A phenylalanine on a strand of human pterin-4-alpha-carbinolamine dehydratase was the landmark of this site, with side chains from a strand, a loop and a helix of the 73-residue starting minibinder gathered around it. Every structure and binding outcome here was computed rather than measured.

Target: AGKAHRLSAEERDQLLPNLRAVGWNELEGRDAIFKQFHFKDFNRAFGFMTRVALQAEKLDHHPEWFNVYNKVHITLSTHECAGLSERDINLASFIEQVAVSMT

Starting binder: LSEEKKIPFNVMYMGDGGIKIVQVMIPKNATEEELKRAMEEIKRLMKEQGLPPTKMEKEMFEAMKEAVKELNQ

The predicted pose of the binder on its target:
């Protein structure tokens, strides 16, 4: 993967509204986005994480995340640019697709 | 024998050879002190696996508290 660049204000205005609309929030004090996902049970939550993990490995871009029973907490940011990059936006979009298929 | 259901708490990461998990099991009725111990155990297990310190410690602890609260309602 090439070097990621930190999103400009214009890119944020274009790319973030759709993610905010489905429940992603920007963190206070850190250039990152966050969402908590809820599933019917542990098996659904774990299956969700497994599908996301396989894509994250393929993209060489991984979330900061954890699971407690039927919930998954996901934070996305790009270490290389100390903030949000298009990699975070792209992974968040994929995560949304998986979440819809798991509900 | 009687076993109390516990709450799985997982941190997932990609290691050599595939997906790896650091896991603790939280008692359904865990006290705040037991949750603090669970948080320390997660941190210890992550360190044993060579993982960097988590940036989500506060979020993890709050999620543990909320899970216990929800299961006791």
């Amino acid at each position: 993967a090439g070097k990621a660049h930190r999103l400009s204000a214009e890119e944020r205005d274009q790319l973030l509204p759709n993610l905010r609309a489905v429940g992603w929030n920007e963190l206070e004090g850190r250039d990152a986005i966050f969402k908590q996902f809820h599933f019917k049970d542990f098996n659904r939550a774990f299956g969700f994480m497994t599908r996301v993990a396989l894509q994250a490995e393929k993209l060489d871009h991984h979330p900061e995340w954890f699971n407690v029973y039927n919930k998954v907490h996901i934070t996305l940011s790009t270490h290389e640019c100390a903030g949000l990059s298009e990699r975070d936006i792209n992974l968040a979009s994929f995560i949304e697709q998986v979440a819809v298929s798991m509900t | 024998l009687s076993e109390e259901k516990k709450i799985p708490f997982n941190v997932m990461y990609m290691g050599d050879g595939g997906i790896k998990i650091v896991q603790v099991m939280i008692p359904k009725n865990a006290t705040e002190e037991e949750l603090k111990r669970a948080m320390e155990e997660i941190k210890r297990l992550m360190k044993e696996q060579g993982l960097p310190p988590t940036k989500m410690e506060k979020e993890m602890f709050e999620a543990m508290k909320e899970a216990v609260k929800e299961l006791n309602q």

That phenylalanine was target F66. Beside it, the binder's first strand made backbone hydrogen bonds with target N67 and Y69, and the following loop reached target A53 and E57 on a helix. Each design was built on the best one so far, called the template. Substitutions always refer to the binder, as do residues not marked as the target's.

The modeled complex suggested that M14T+I21M tightened binding relative to the starting binder. In the loop, M14 had rested against target E57 and H62. The smaller, polar threonine hydrogen-bonded to target H62 and touched target A53, while the G15 backbone gained a bond to target E57. Position 21, on the second strand, kept its contact with target F46. The loop bonds seemed the likelier cause, though neither substitution was tested alone. This became the template.

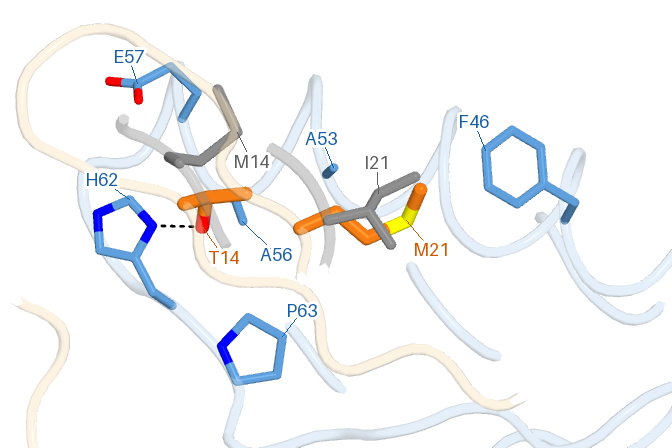
M14T+I21M near target F46, A53, E57 and H62, with old side chains gray, new ones orange and target residues blue. Throughout, dashed lines are the polar contacts of just the one model drawn; the text goes by what most predictions agree on, which may be fewer bonds.

For N10S, the prediction amounted to a setback. This first-strand position kept its backbone pairing with target N67 but lost its additional hydrogen bond there, and T14 lost part of its hold on target H62. The shorter serine may have reached its partner poorly in this template.

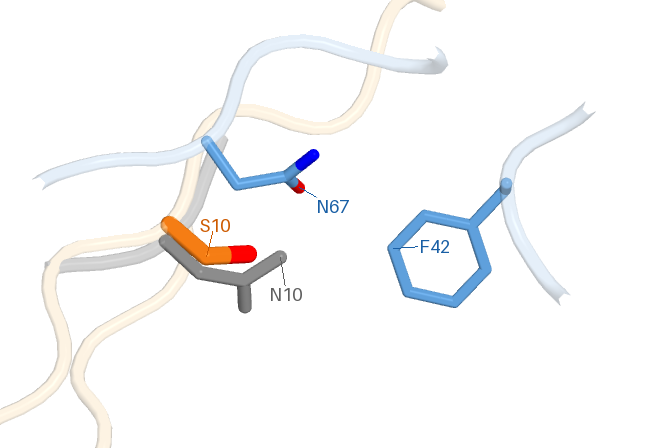
N10S beside target F42 and N67.

The N10W+D16E variant was predicted to bind far less tightly than the template. Tryptophan lay against target F42, F46 and N67 but gave up asparagine's extra hydrogen bond, and loop residue 16 lost its faint contact with target E57. Added aromatic surface apparently did not compensate, although either substitution could have been responsible.

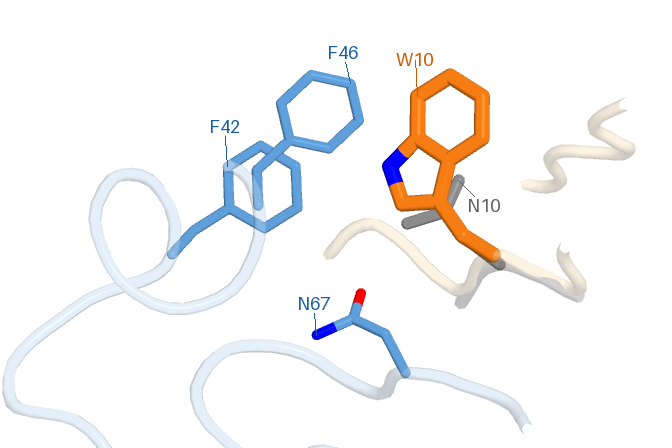
N10W with target F42, F46 and N67.

The thing to know about K55E was that it weakened the modeled interaction. This loop lysine had sat near the likewise positive target R30. Glutamate made a salt bridge there, but placed a negative charge near target E64, and a backbone hydrogen bond between T14 and target H62 disappeared. The reversal may simply have traded one repulsion for another.

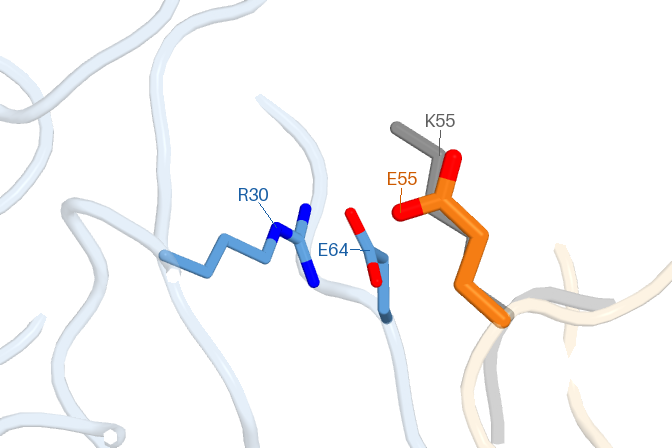
K55E near target R30 and E64.

Modeling indicated that N10Q loosened binding. Glutamine preserved the hydrogen bonds to target N67 and added packing against target F42 and F46. However, T14 left target A53 and G15 lost its bond to target E57, so the longer side chain may have shifted the loop.

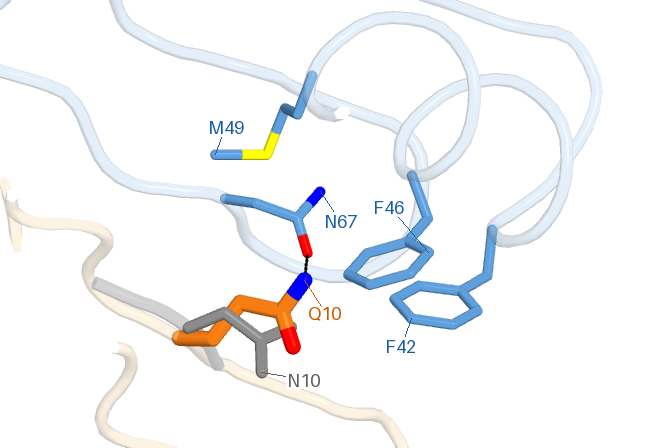
N10Q among target F42, F46, M49 and N67.

The computed verdict on D16N+K55R was a slight improvement. Arginine packed against target R30 despite their shared charge, while residue 16 still only grazed target E57. Broader guanidinium packing or removal of an acid near that glutamate could have explained the small gain. Both substitutions entered the template.

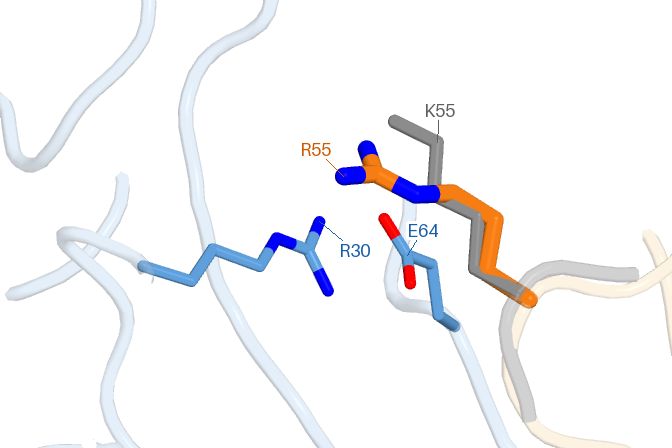
K55R alongside target R30 and E64.

With T14M+E59K, the binder was expected to hold the target less tightly. Methionine gave up the hydrogen bonds to target H62 and the contact with target A53, and G15 lost its bond to target E57. On the second helix, K59 stayed on target F66 and also reached target L27 and F34. The loop's losses probably outweighed that packing.

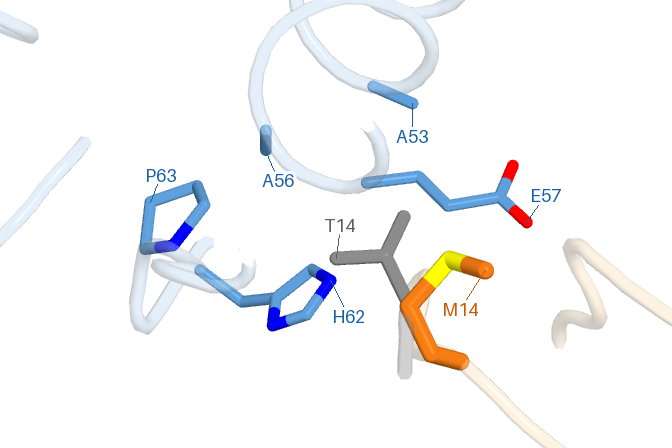
T14M near target A53, E57 and H62.

What mattered about R55E+M56H was that it strengthened the predicted interaction. E55 formed a salt bridge with target R30, still close to target E64. Next door in the loop, histidine exchanged methionine's packing on target E64, W65 and F66 for a hydrogen bond to target E64 and contact with target T75. Since glutamate alone had hurt earlier, histidine plausibly supplied the gain or made the acid acceptable. Both were carried forward.

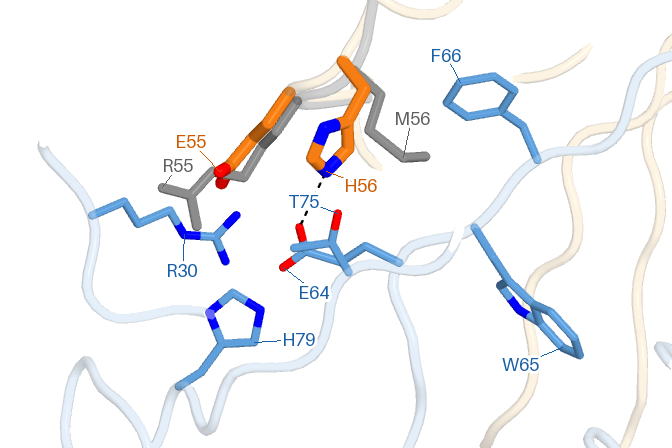
R55E+M56H with target R30, E64, F66 and T75.

The model pointed to much looser binding for F9Y+I19S. On the first strand, tyrosine touched target F66 and V68 as phenylalanine had. In the loop, serine barely reached target A53, where isoleucine had packed, and G15 lost its bond to target E57. Both a hydroxyl in greasy surroundings and the loss of hydrophobic bulk were plausible costs.

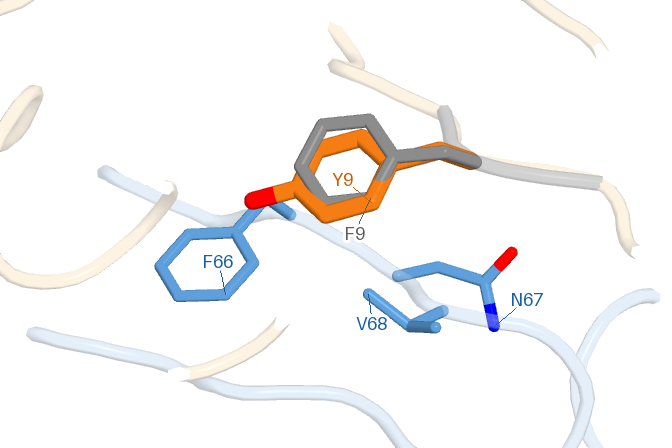
F9Y beside target F66, N67 and V68.

T14Y+M21T came out as a large predicted setback. Tyrosine retained only packing on target H62, without threonine's hydrogen bond, and T21 no longer reached target F46. Backbone hydrogen bonds from M12 to target W65 and from G15 to target E57 also went. One side chain was perhaps too large and the other too short.

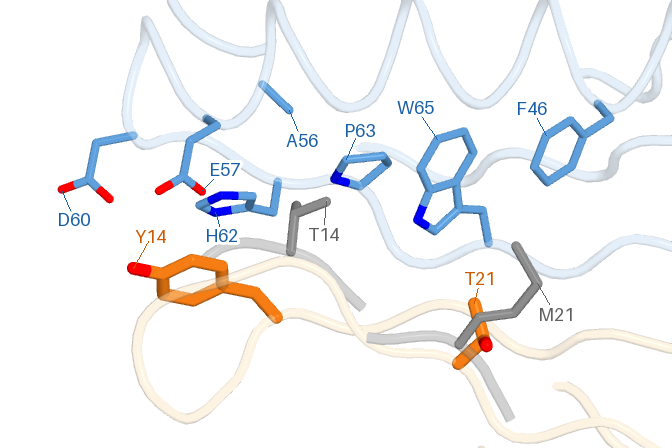
T14Y+M21T with target F46, E57, H62 and W65.

The F9Y+E59F design bound far less tightly in the model. Y9 again kept its neighbors, and F59 added target L27 to its contact with target F66, but A63 slipped off target F66 and I19 off target A53. A second poor result cast suspicion on the tyrosine without isolating it.

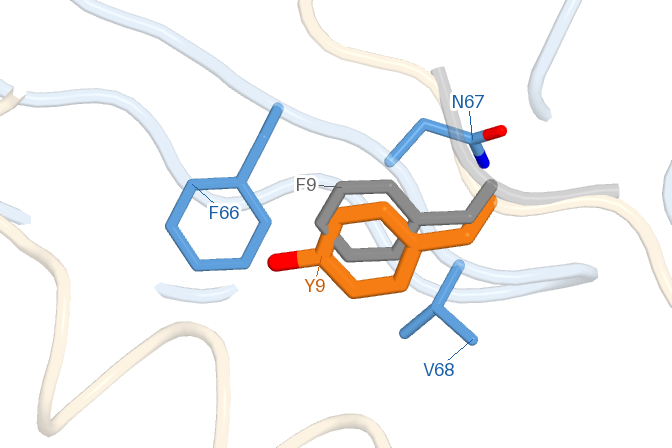
F9Y shown with target F66, N67 and V68.

The main point about P8F+G18H was that it greatly weakened computed binding. On the first strand, proline had nestled against target F42 and Y69. Phenylalanine kept the former contact and the backbone bond but lost the packing on target Y69, as did L71. Loop position 18 only brushed target E57 either way. Proline's compact ring or glycine's backbone freedom could have been what was missed.

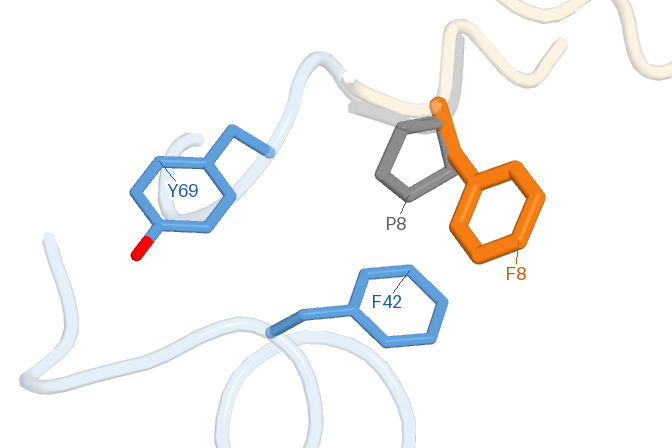
P8F next to target F42 and Y69.

The modeled complex suggested that E70H loosened binding. This second-helix glutamate had formed a salt bridge with target K71, whereas histidine, usually neutral, found no lasting partner. A67 and L71 also came away from target V68 and Y69, respectively, as though the charge pair had held down that end of the helix.

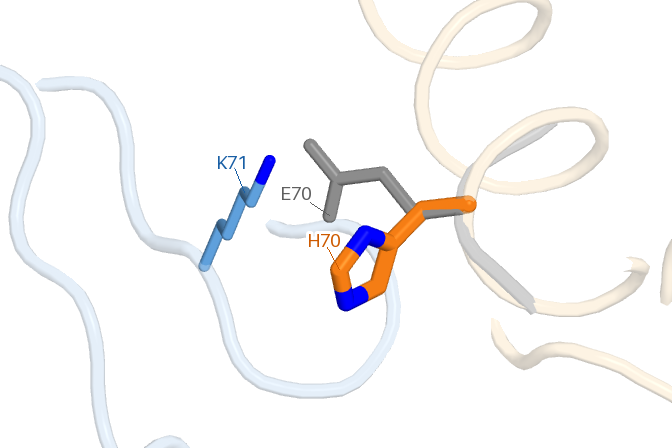
E70H near target K71.

For E59V+A63Q, the calculation gave a major setback. Both helix positions stayed on target F66, valine added target H73, and glutamine hydrogen-bonded to target Q36 and H73. These contacts looked like gains and did not explain the result.

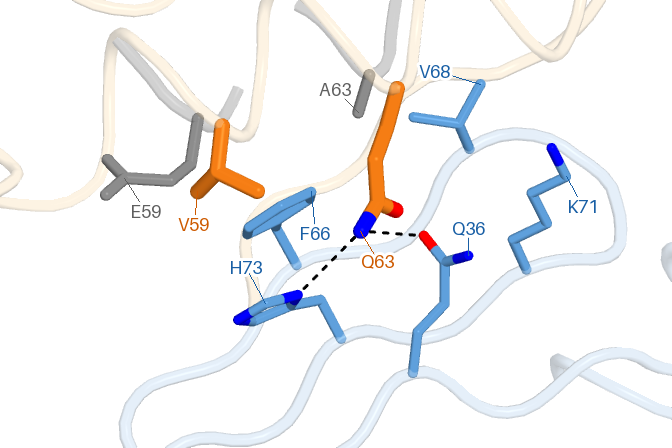
E59V+A63Q with target Q36, F66 and H73.

N10S, tried on the current template, was predicted to bind slightly more tightly. This time serine kept all of asparagine's interactions with target N67, including the extra hydrogen bond. T14 gained target A56 and I19 gained target L54 and E57, although F9 left target F66. The different outcome suggested that serine's fit depended on the intervening substitutions. It joined the template.

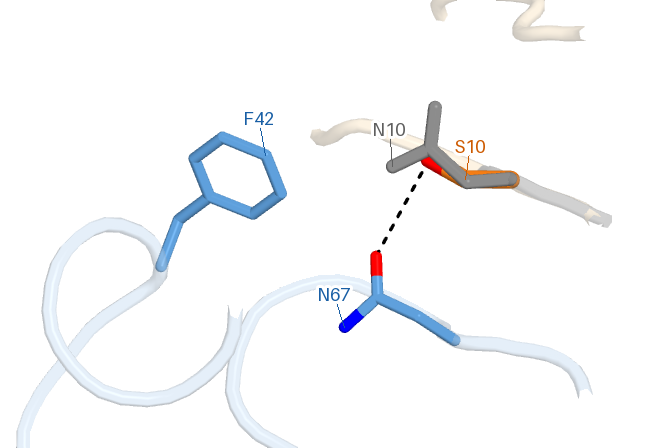
N10S shown with target F42 and N67.

The upshot of H56N was a much weaker predicted interaction. Asparagine lost the hydrogen bond to target E64 and the packing on target T75, and only skimmed that surface. As a lone substitution, it showed that histidine mattered here, probably because the ring offered reach as well as polarity.

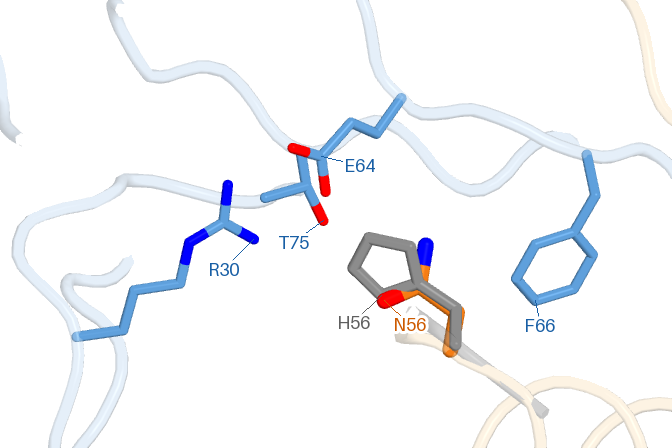
H56N among target R30, E64, F66 and T75.

According to the model, N16D+A67I loosened binding sharply. On the second helix, isoleucine added target K71 to alanine's contact with target V68, while D16 returned an acid to the edge of target E57. S10 lost its extra hydrogen bond to target N67. Crowding under the helix and charge repulsion were both possible causes.

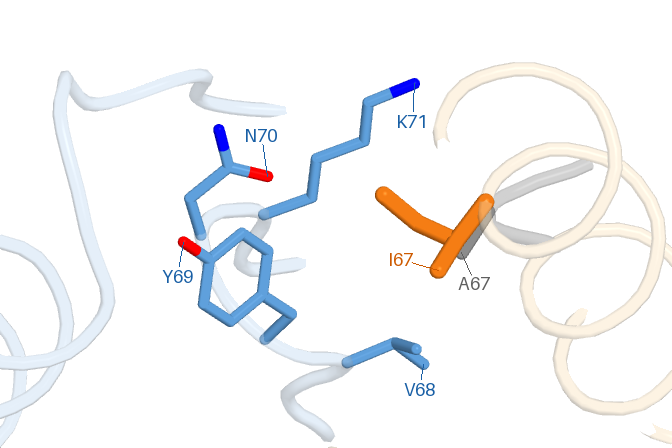
A67I beside target V68, Y69 and K71.

The computed result for M25Q+A67I was a large setback. Residue 25, on the second strand, had no stable target contact before or after. I67 again touched target V68 and K71, while T14 and I19 lost some packing on the target helix. Extra bulk at 67 may have tilted the binder, but it was never tested alone.

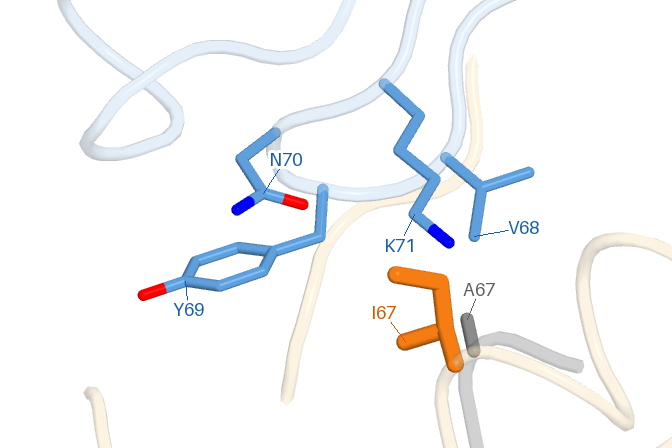
A67I with target V68, Y69, N70 and K71.

The M25Q+M46L variant was expected to bind far less tightly. Neither position 25 nor position 46, in the first helix, made steady contact with the target in either form, so direct contacts offered no explanation. S10 lost part of its grip on target N67, perhaps through a change in the binder's own packing.

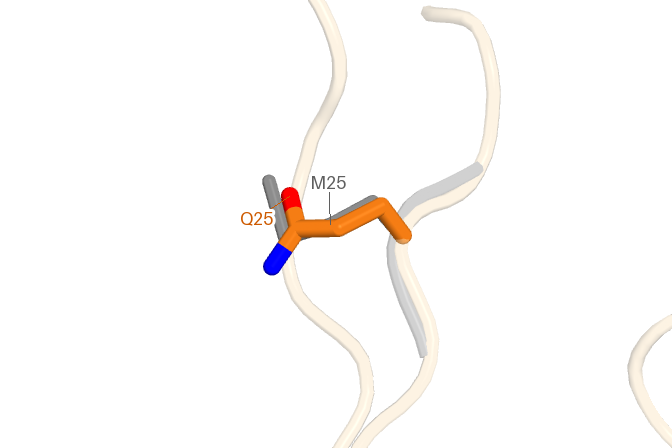
M25Q, with no target residue close enough to draw.

The best design overall carried N10S+M14T+D16N+I21M+K55E+M56H. It had a confidently modeled interface and was predicted to bind far better than the start.

Final binder: LSEEKKIPFSVMYTGNGGIKMVQVMIPKNATEEELKRAMEEIKRLMKEQGLPPTEHEKEMFEAMKEAVKELNQ

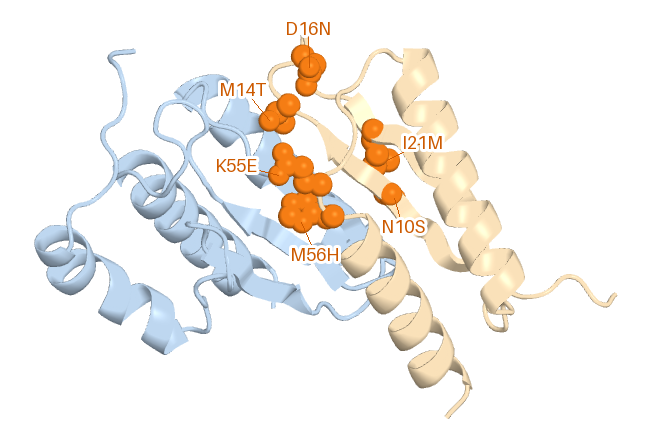
The final complex, with the target pale blue, the binder pale orange and side chains that differ from the start as orange spheres.

The predictions favored a binder strand paired with target N67 and Y69, with proline at 8, phenylalanine at 9 and M12 against target M49 and W65. Position 10 did best with a small polar side chain that kept its hydrogen bond to target N67. Along the target helix, the preferred combination was threonine at 14 bonding to nearby target H62, the G15 backbone bonding to target E57, and hydrophobic side chains at 19 and 21. Elsewhere, the models favored histidine at 56 against target E64 and T75, glutamate at 55 only in its company, and glutamate at 70 for target K71. E59, M60 and A63 covered target F66.

Designs fared worse in the predictions when they included bulk at 10, 14, 63 or 67, tyrosine at 9, or glutamine at 25, though much of that evidence came from paired substitutions. Extra packing that cost an established hydrogen bond was generally a trade to avoid.